Student: The target is methylmalonyl-CoA epimerase: MLEKIEHLGYAVENLEAAARFYEERFGVEVGEPEEVAEQGIRAMMFRVGESKIELLEPTREDSPVGKFLGKRGPGFHHVAFEVEDITSALRELKDSGVELIDEEPRVGAGGTRMAFVHPREAFGVLTELVERPNGKR

The starting minibinder is: NEESESDEFLSDGWFMFISGGRAWMMPVEDRSDMAALARDMKLSPEVAEKALALFDEHGENAAKVLAILVEEGYLTEKNGFYEAVPQ

In silico complex, binder last:
Amino acid sequence: MLEKIEHLGYAVENLEAAARFYEERFGVEVGEPEEVAEQGIRAMMFRVGESKIELLEPTREDSPVGKFLGKRGPGFHHVAFEVEDITSALRELKDSGVELIDEEPRVGAGGTRMAFVHPREAFGVLTELVERPNGKR
Amino acid sequence: NEESESDEFLSDGWFMFISGGRAWMMPVEDRSDMAALARDMKLSPEVAEKALALFDEHGENAAKVLAILVEEGYLTEKNGFYEAVPQ
């Protein structure tokens, strides 16, 4: 079912400082910041092998990530797994008793198909499933 | 009761919602938190004001407020995730 970790989301207090830390200490190349103003975040990504790290900084203290930082501190926020066939993955999870938001995947950025698993089903971790729109077969 | 790590991590003060094609988690402990949740769920200003009034009326119980908003058709809820109904 799971092909790879597509990305890990990390809540940070300062996006540029975190990006600089990884660039200078680990030699990674961090992408451009992207703002999701409606949710009060700025994000940057960098690759590690086939996976990405998504750094998330709140632009408002009262945003979801801002509240996360205030309550839990900086750190791991969510995981996204790439699946080969998200329709089959959702069926298997439902059949095994995992509660899902939707029976059908949602369409995300760039035509990716996505689904979400509630933290209560995943030991406190908000979990995303992602199918690439043009994955290699 | 203060039992497992997972119970503490997912206390009744944390709420999941869908907005902008993503899922979010947000704690609600006070009135300003309830206001922030209503805003980030993209409830209209009128419905957000109603949510705050309900919050005050129902002992600052965010779960009760959200349940009322679902019953009244302002939100949908599926397996613990809330989503605003387009107005």
């Amino acid at each position: 079912m799971l092909e790879k970790i597509e990305h890990l989301g990390y809540a940070v207090e300062n996006l540029e400082a975190a990006a600089r830390f990884y660039e200078e200490r680990f030699g990674v190349e961090v992408g451009e910041p992207e703002e999701v103003a409606e949710q009060g975040i700025r994000a940057m990504m960098f690759r590690v092998g086939e996976s990405k790290i998504e750094l998330l900084e709140p632009t408002r203290e009262d945003s979801p990530v801002g509240k996360f930082l205030g309550k839990r501190g900086p750190g791991f926020h969510h995981v996204a797994f790439e699946v080969e066939d998200i329709t089959s993955a959702l069926r298997e999870l439902k059949d095994s008793g995992v509660e899902l938001i939707d029976e059908e995947p949602r369409v995300g950025a760039g035509g990716t198909r996505m689904a979400f698993v509630h933290p209560r089903e995943a030991f406190g971790v908000l979990t995303e499933l992602v199918e690439r729109p043009n994955g290699k077969r | 009761n203060e039992e497992s790590e997972s119970d503490e991590f997912l206390s009744d003060g944390w709420f999941m919602f869908i907005s902008g094609g993503r899922a979010w988690m947000m704690p609600v402990e006070d009135r300003s938190d309830m206001a922030a949740l209503a805003r980030d769920m993209k409830l209209s200003p009128e419905v957000a004001e109603k949510a705050l009034a309900l919050f005050d009326e129902h002992g600052e119980n965010a779960a009760k407020v959200l349940a009322i908003l679902v019953e009244e058709g302002y939100l949908t809820e599926k397996n613990g995730f809330y989503e605003a109904v387009p107005q």

Where do they meet?

Tutor: Every structure and binding outcome here is a computed prediction, not a measurement. The binder's strands cover a largely hydrophobic surface that includes target Pro64, Phe68, Phe116 and Leu126. Its second helix lies beside the target's charged Arg60, Asp62 and Lys67, and a later loop reaches target Leu100.

Student: What does p.Asp40Asn do?

Tutor: Binder Asp40, in the second helix, forms a salt bridge with target Arg60. The mutant is a far better predicted binder and becomes the incumbent, the design that subsequent swaps build on and are compared with. Asn40 hydrogen-bonds to target Arg60 and the Asp62 backbone, rests against Ser63 and Pro64, and bonds to Gln39 through its own backbone. A neutral amide probably suits this spot because it both donates and accepts hydrogen bonds without repelling Asp62.

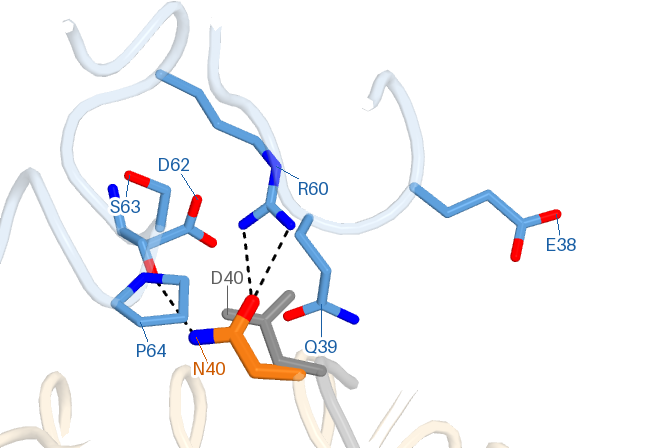
The p.Asp40Asn swap, with the old side chain gray, the new one orange, and target residues including Arg60 and Asp62 blue. Dashes in these pictures mark polar contacts in a single prediction; the discussion ignores those that don't recur across predictions.

Student: And p.Ser19Leu + p.Asn79Phe?

Tutor: Binder Ser19, in the first strand, hydrogen-bonds to target Gln39, while loop residue Asn79 touches target Glu99 and Leu100, bonding to the latter's backbone. Predicted affinity increases, and both swaps are carried forward. Leu19 leans on Gln39, which now bonds to the binder's Gly20 backbone, and Phe79 lies against target Leu100, Ile101 and Glu103. Added nonpolar contact may help, but neither swap can be credited alone.

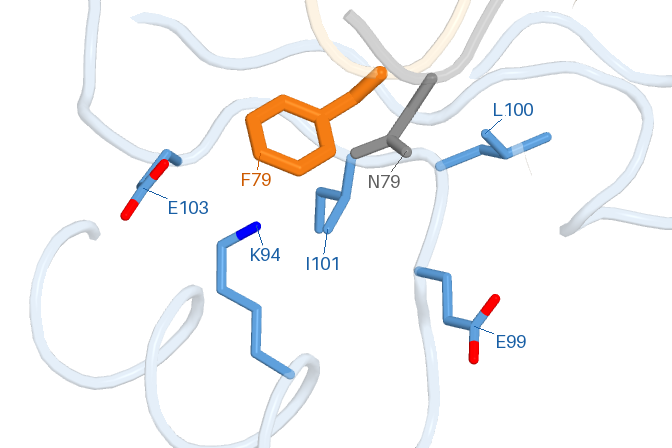
The p.Asn79Phe swap beside target Leu100, Ile101 and Glu103.

Student: What about p.Trp24Met?

Tutor: Binder Trp24, in the second strand, spans target Gln39, Ile41, Pro64, Val65 and His77. Predicted binding is much weaker. Met24 retains only Pro64, suggesting that a slender chain cannot fill the space the broad indole ring occupies.

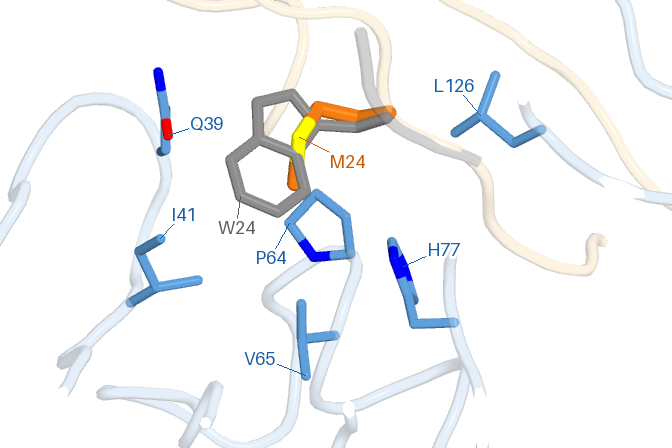
The p.Trp24Met swap among target Ile41, Pro64, Val65 and His77.

Student: How does p.Trp14Phe fare?

Tutor: Trp14, in the binder's first strand, sits against target Phe68, Lys71 and Arg72. This mutant is predicted to bind worse. Phe14 keeps the same neighbours, so the partners alone don't explain it; perhaps the smaller ring covers them less fully.

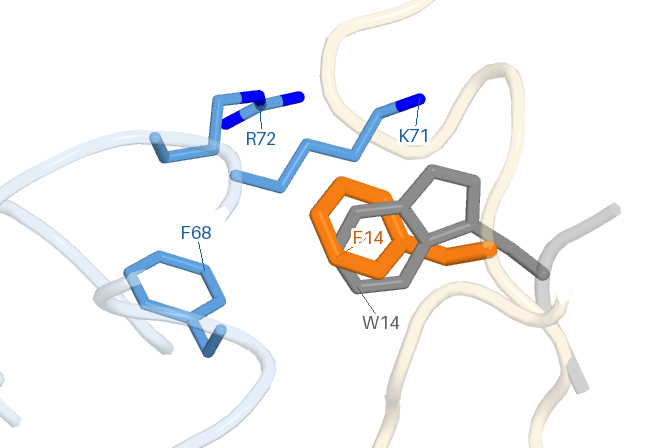
The p.Trp14Phe swap with target Phe68, Lys71 and Arg72.

Student: What happens with p.Ser32Met?

Tutor: Binder Ser32, in the second helix, only grazes target Lys67. The mutant is far less likely to bind, by the model. It cannot be placed reliably on the target, so crowding by the longer side chain is only a guess.

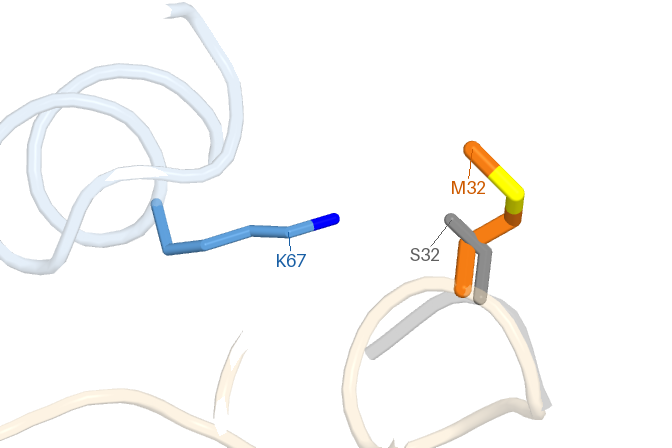
The p.Ser32Met swap, laid onto the earlier design's pose, near target Lys67.

Student: And p.Met26Phe?

Tutor: Met26, in the binder's second strand, touches target Lys67. Predicted affinity is essentially unchanged, and the incumbent stays. Phe26 also reaches target Pro64, but binder Ala36 loses target Asp62, so gains and losses may cancel.

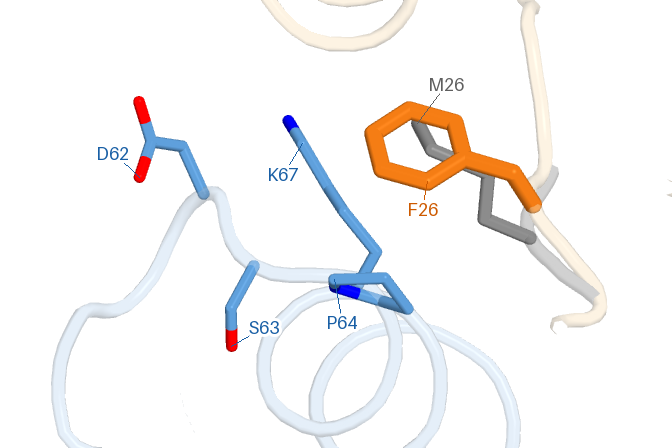
The p.Met26Phe swap beside target Pro64 and Lys67.

Student: What of p.Ala23Ser + p.Met25Asp?

Tutor: Both lie in the binder's second strand, Ala23 against target Phe116 and Leu126, and Met25 against target Phe68, His77 and Leu126. The mutant is a far poorer predicted binder, with no dependable bound arrangement. Burying a hydroxyl and a charge against hydrophobic residues is probably costly, since both must shed water, though their effects cannot be separated.

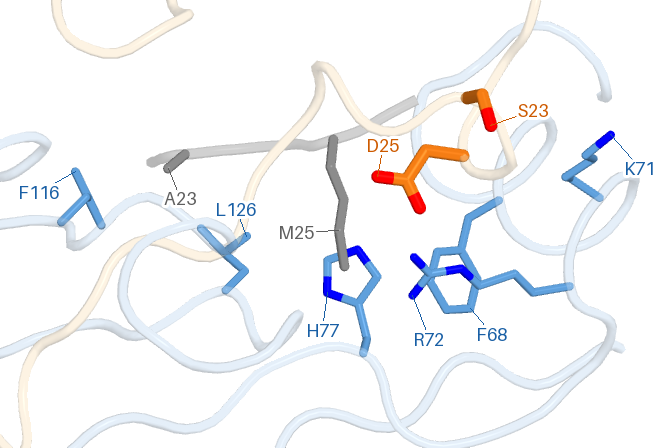
The p.Ala23Ser + p.Met25Asp swaps, laid onto the earlier design's pose, with target Phe68, Phe116 and Leu126.

Student: How about p.Asn40Gln?

Tutor: Binder Asn40 hydrogen-bonds to target Arg60 and the Asp62 backbone. Predicted affinity decreases sharply. Gln40 keeps the backbone bond but loses Arg60, and binder Phe17 parts from target Pro64. The amide is the same, so its extra reach seems to spoil the fit.

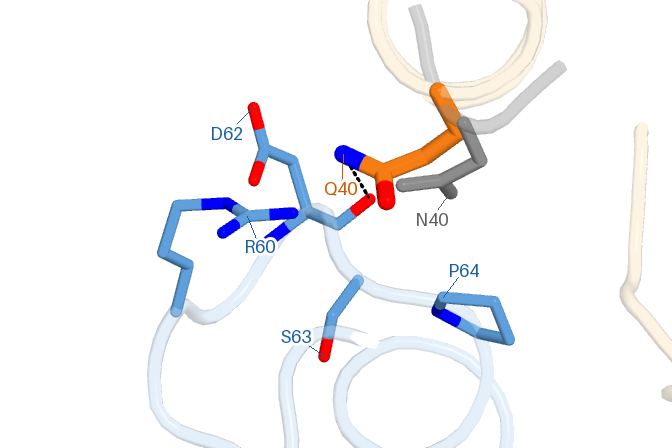
The p.Asn40Gln swap with target Arg60, Asp62, Ser63 and Pro64.

Student: What does p.Glu2Val do?

Tutor: Glu2, in a loop at the binder's start, has no lasting contact with the target. The mutant is predicted to bind about as well, and the swap is not kept. Val2 finds no steady partner either, which likely explains the indifference.

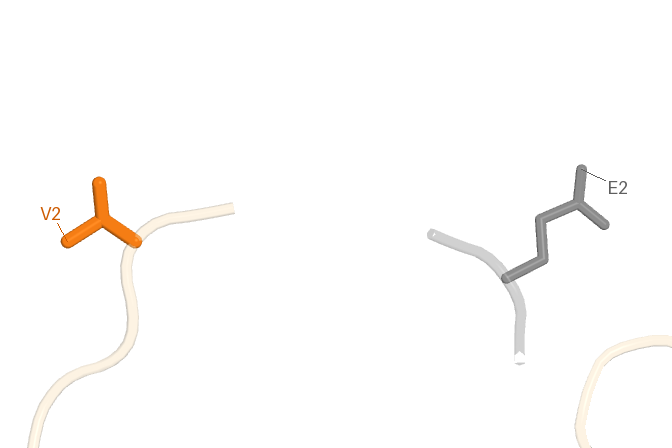
The p.Glu2Val swap, with the old binder laid onto the new pose and no target residue close enough to draw.

Student: And p.Met26Leu?

Tutor: Binder Met26 rests on target Lys67. With leucine, predicted binding is weaker. Leu26 touches target Pro64 and Lys67, just as phenylalanine does, but binder Phe17, Leu19 and Glu29 lose contacts elsewhere. Leucine's particular shape may nudge the strands out of position.

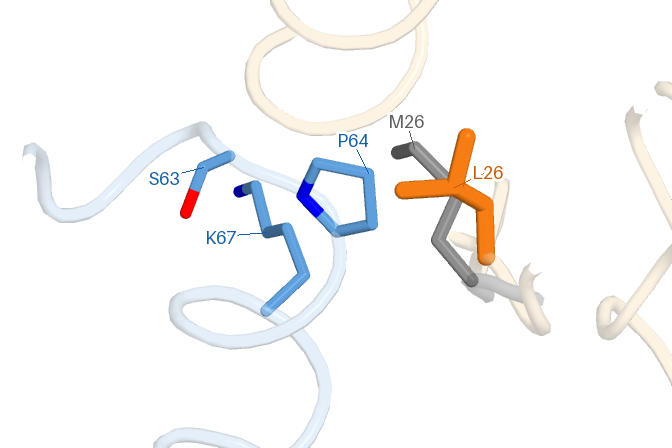
The p.Met26Leu swap near target Ser63, Pro64 and Lys67.

Student: What comes of p.Asn40Phe?

Tutor: Binder Asn40 links target Arg60 and the Asp62 backbone while touching Ser63 and Pro64. The mutant is a poorer predicted binder. Phe40 lies over Asp62, Ser63 and Pro64, but that contact apparently cannot replace the amide's hydrogen bonds.

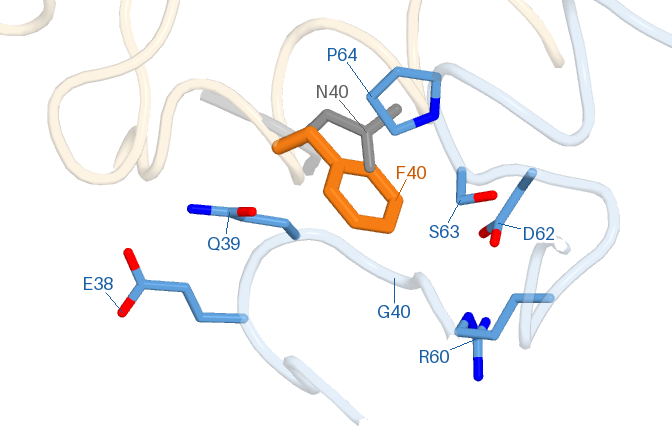
The p.Asn40Phe swap beside target Asp62, Ser63 and Pro64.

Student: And p.Asn40Asp?

Tutor: This puts the starting residue back where binder Asn40 bonds to target Arg60 and the Asp62 backbone. The mutant is predicted to bind far worse. Asp40 regains the Arg60 salt bridge but loses the backbone bond, probably because a carboxylate has no hydrogen to donate. Pairing opposite charges does not guarantee a gain.

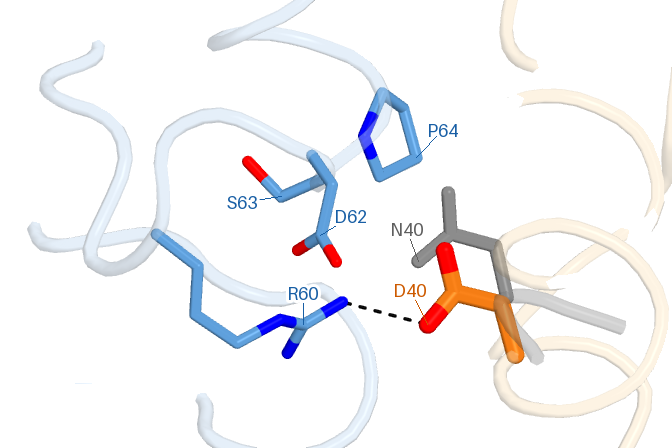
The p.Asn40Asp swap with target Arg60 and Asp62.

Student: How does p.Met16Tyr fare?

Tutor: Met16, in the binder's first strand, contacts target His118 and Pro119. Predicted binding is stronger, making this mutant the incumbent. Tyr16 has the same partners, so the contacts offer no clear explanation. A flat aromatic ring may simply fit the histidine and proline rings more closely.

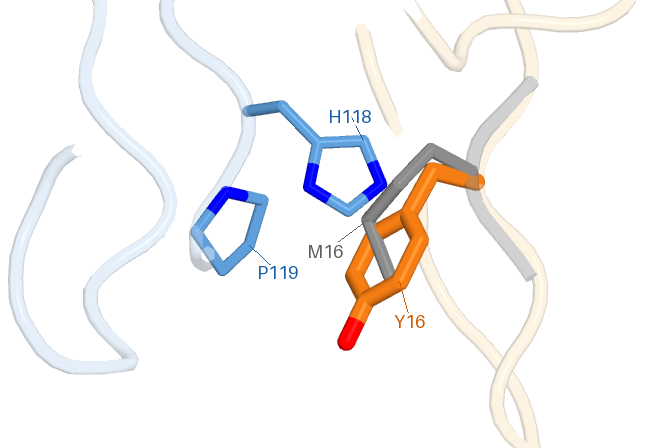
The p.Met16Tyr swap against target His118 and Pro119.

Student: What about p.Gly80Phe?

Tutor: Gly80, in a binder loop, lightly brushes target Leu100 and His118. Predicted affinity decreases greatly. Phe80 meets His118, but its neighbours shift, with binder Phe79 losing target Glu103 and binder Phe81 losing target Val117 as they gain other partners. The loop may need glycine's small size or unusual backbone angles.

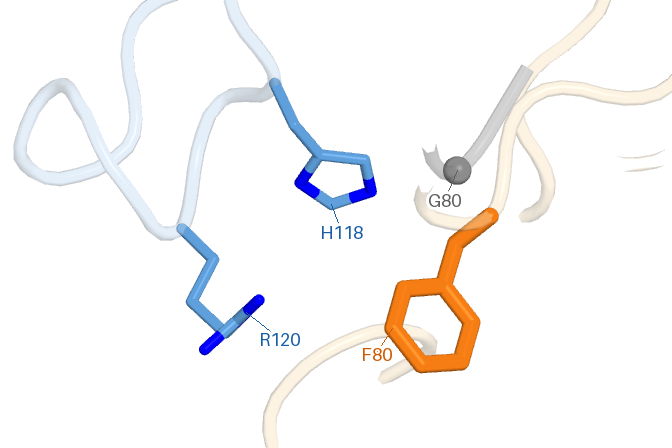
The p.Gly80Phe swap near target His118 and Arg120.

Student: What happens with p.Asn40Trp?

Tutor: In the incumbent, Asn40 still bonds to target Arg60 and the Asp62 backbone. By the model, this mutant is less likely to bind. Trp40 spreads across target Gln39, Gly40, Arg60 and Asp62 through Pro64, and hydrogen-bonds to Asp62, but not to Arg60. Wider coverage seems not to make up for asparagine's compact polar fit.

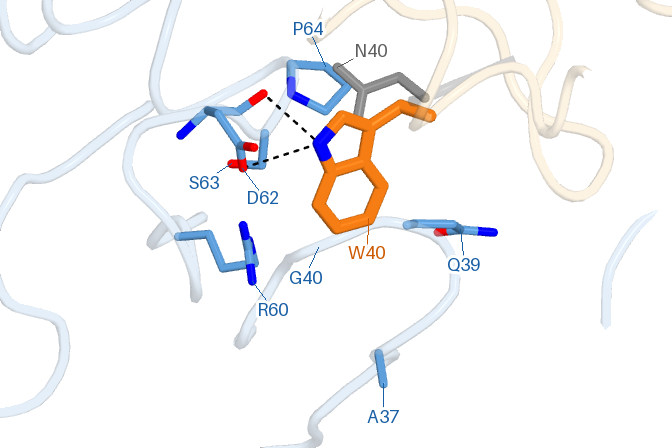
The p.Asn40Trp swap among target Gln39, Arg60, Asp62 and Pro64.

Student: And p.Asn40Arg?

Tutor: Again the swap replaces the binder amide joining target Arg60 and Asp62. The result is a much poorer predicted binder. Arg40 forms a salt bridge with Asp62 and bonds to the target's Glu38 backbone, but the amide's bonds vanish, as does binder Gly20's bond to target Gln39. A long cation may sit awkwardly so near Arg60.

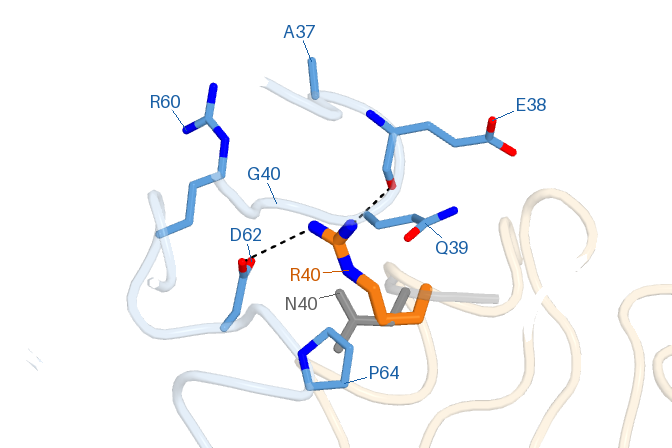
The p.Asn40Arg swap with target Glu38, Arg60 and Asp62.

Student: What does p.Gly20Gln do?

Tutor: Gly20, in the loop between the binder's first two strands, hydrogen-bonds through its backbone to target Gln39. Predicted affinity decreases. Gln20 touches target Glu38, but the backbone bond is gone, suggesting that glycine lets the turn take the shape that bond requires.

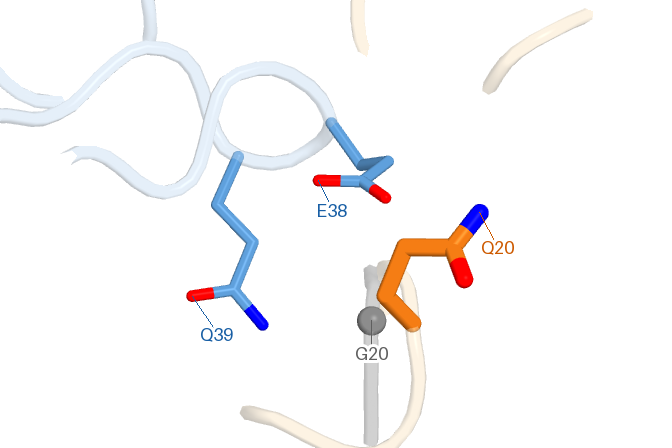
The p.Gly20Gln swap beside target Glu38 and Gln39.

Student: How about p.Ser11Gln + p.Met26Arg?

Tutor: Binder Ser11, in the first helix, scarcely reaches target Arg120, while Met26 lies along target Lys67. Predicted binding is far weaker, and the mutant's position on the target is uncertain. Repulsion between Arg26 and Lys67 is plausible, but Gln11 may contribute too.

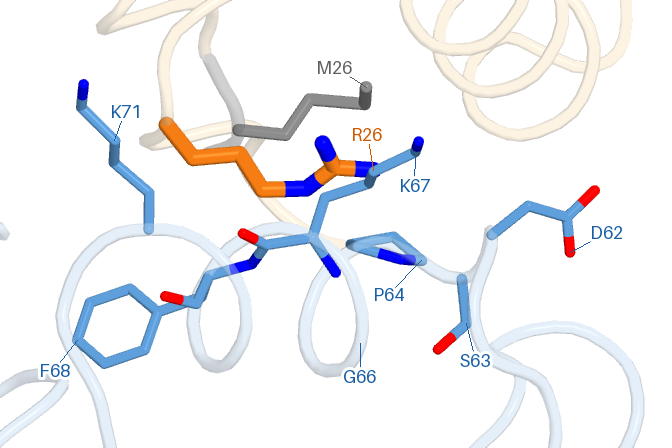
The p.Met26Arg swap, laid onto the earlier design's pose, near target Pro64 and Lys67.

Student: And p.Asp7Glu + p.Asp33Asn?

Tutor: Binder Asp7, in the first helix, has no stable target partner, whereas Asp33, in the second, forms a salt bridge with target Lys67. The mutant is predicted to bind worse. Glu7 remains unengaged, and Asn33 only skims Lys67. Losing the charge pair is the likelier cause, though neither swap appears alone.

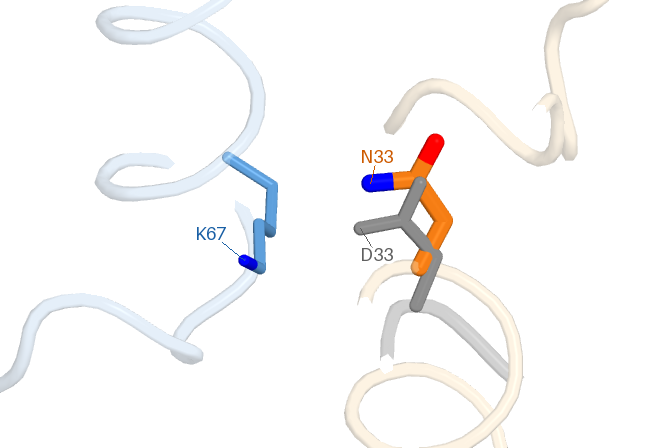
The p.Asp33Asn swap next to target Lys67.

Student: Which design comes out best overall?

Tutor: The one carrying p.Met16Tyr + p.Ser19Leu + p.Asp40Asn + p.Asn79Phe. It is a far better predicted binder than the start, with a confidently modelled interface.

Its sequence is: NEESESDEFLSDGWFYFILGGRAWMMPVEDRSDMAALARNMKLSPEVAEKALALFDEHGENAAKVLAILVEEGYLTEKFGFYEAVPQ

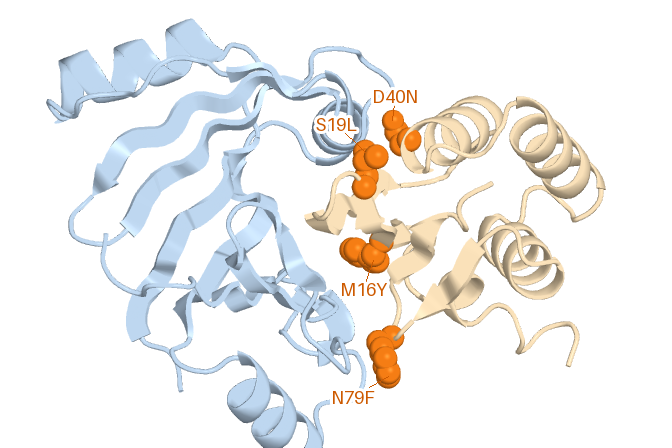
The whole final complex, with the target pale blue, the binder pale orange, and side chains that differ from the start as orange spheres.

Student: So what does this target want from a binder?

Tutor: The predictions favor a hydrophobic strand face with large aromatics: binder Trp24 by target Ile41 and Pro64, Trp14 by target Phe68, and Tyr16 by target His118 and Pro119. They also favor nonpolar Ala23 with Met25, and Leu19 with Phe79, although that evidence comes from paired swaps.

At the polar edge, they favor asparagine at binder position 40, the only residue tried there that hydrogen-bonds to both target Arg60 and the Asp62 backbone. Aromatics there lower predicted affinity, and aspartate, glutamine and arginine lower it much more. An acid at binder position 33, facing target Lys67, is probably worth keeping, and position 26 accepts methionine or phenylalanine more readily than leucine.

They argue against shrinking the binder's interface tryptophans, replacing loop glycines 20 and 80 with bulky residues, putting methionine at position 32, or adding charge at positions 25 and 26.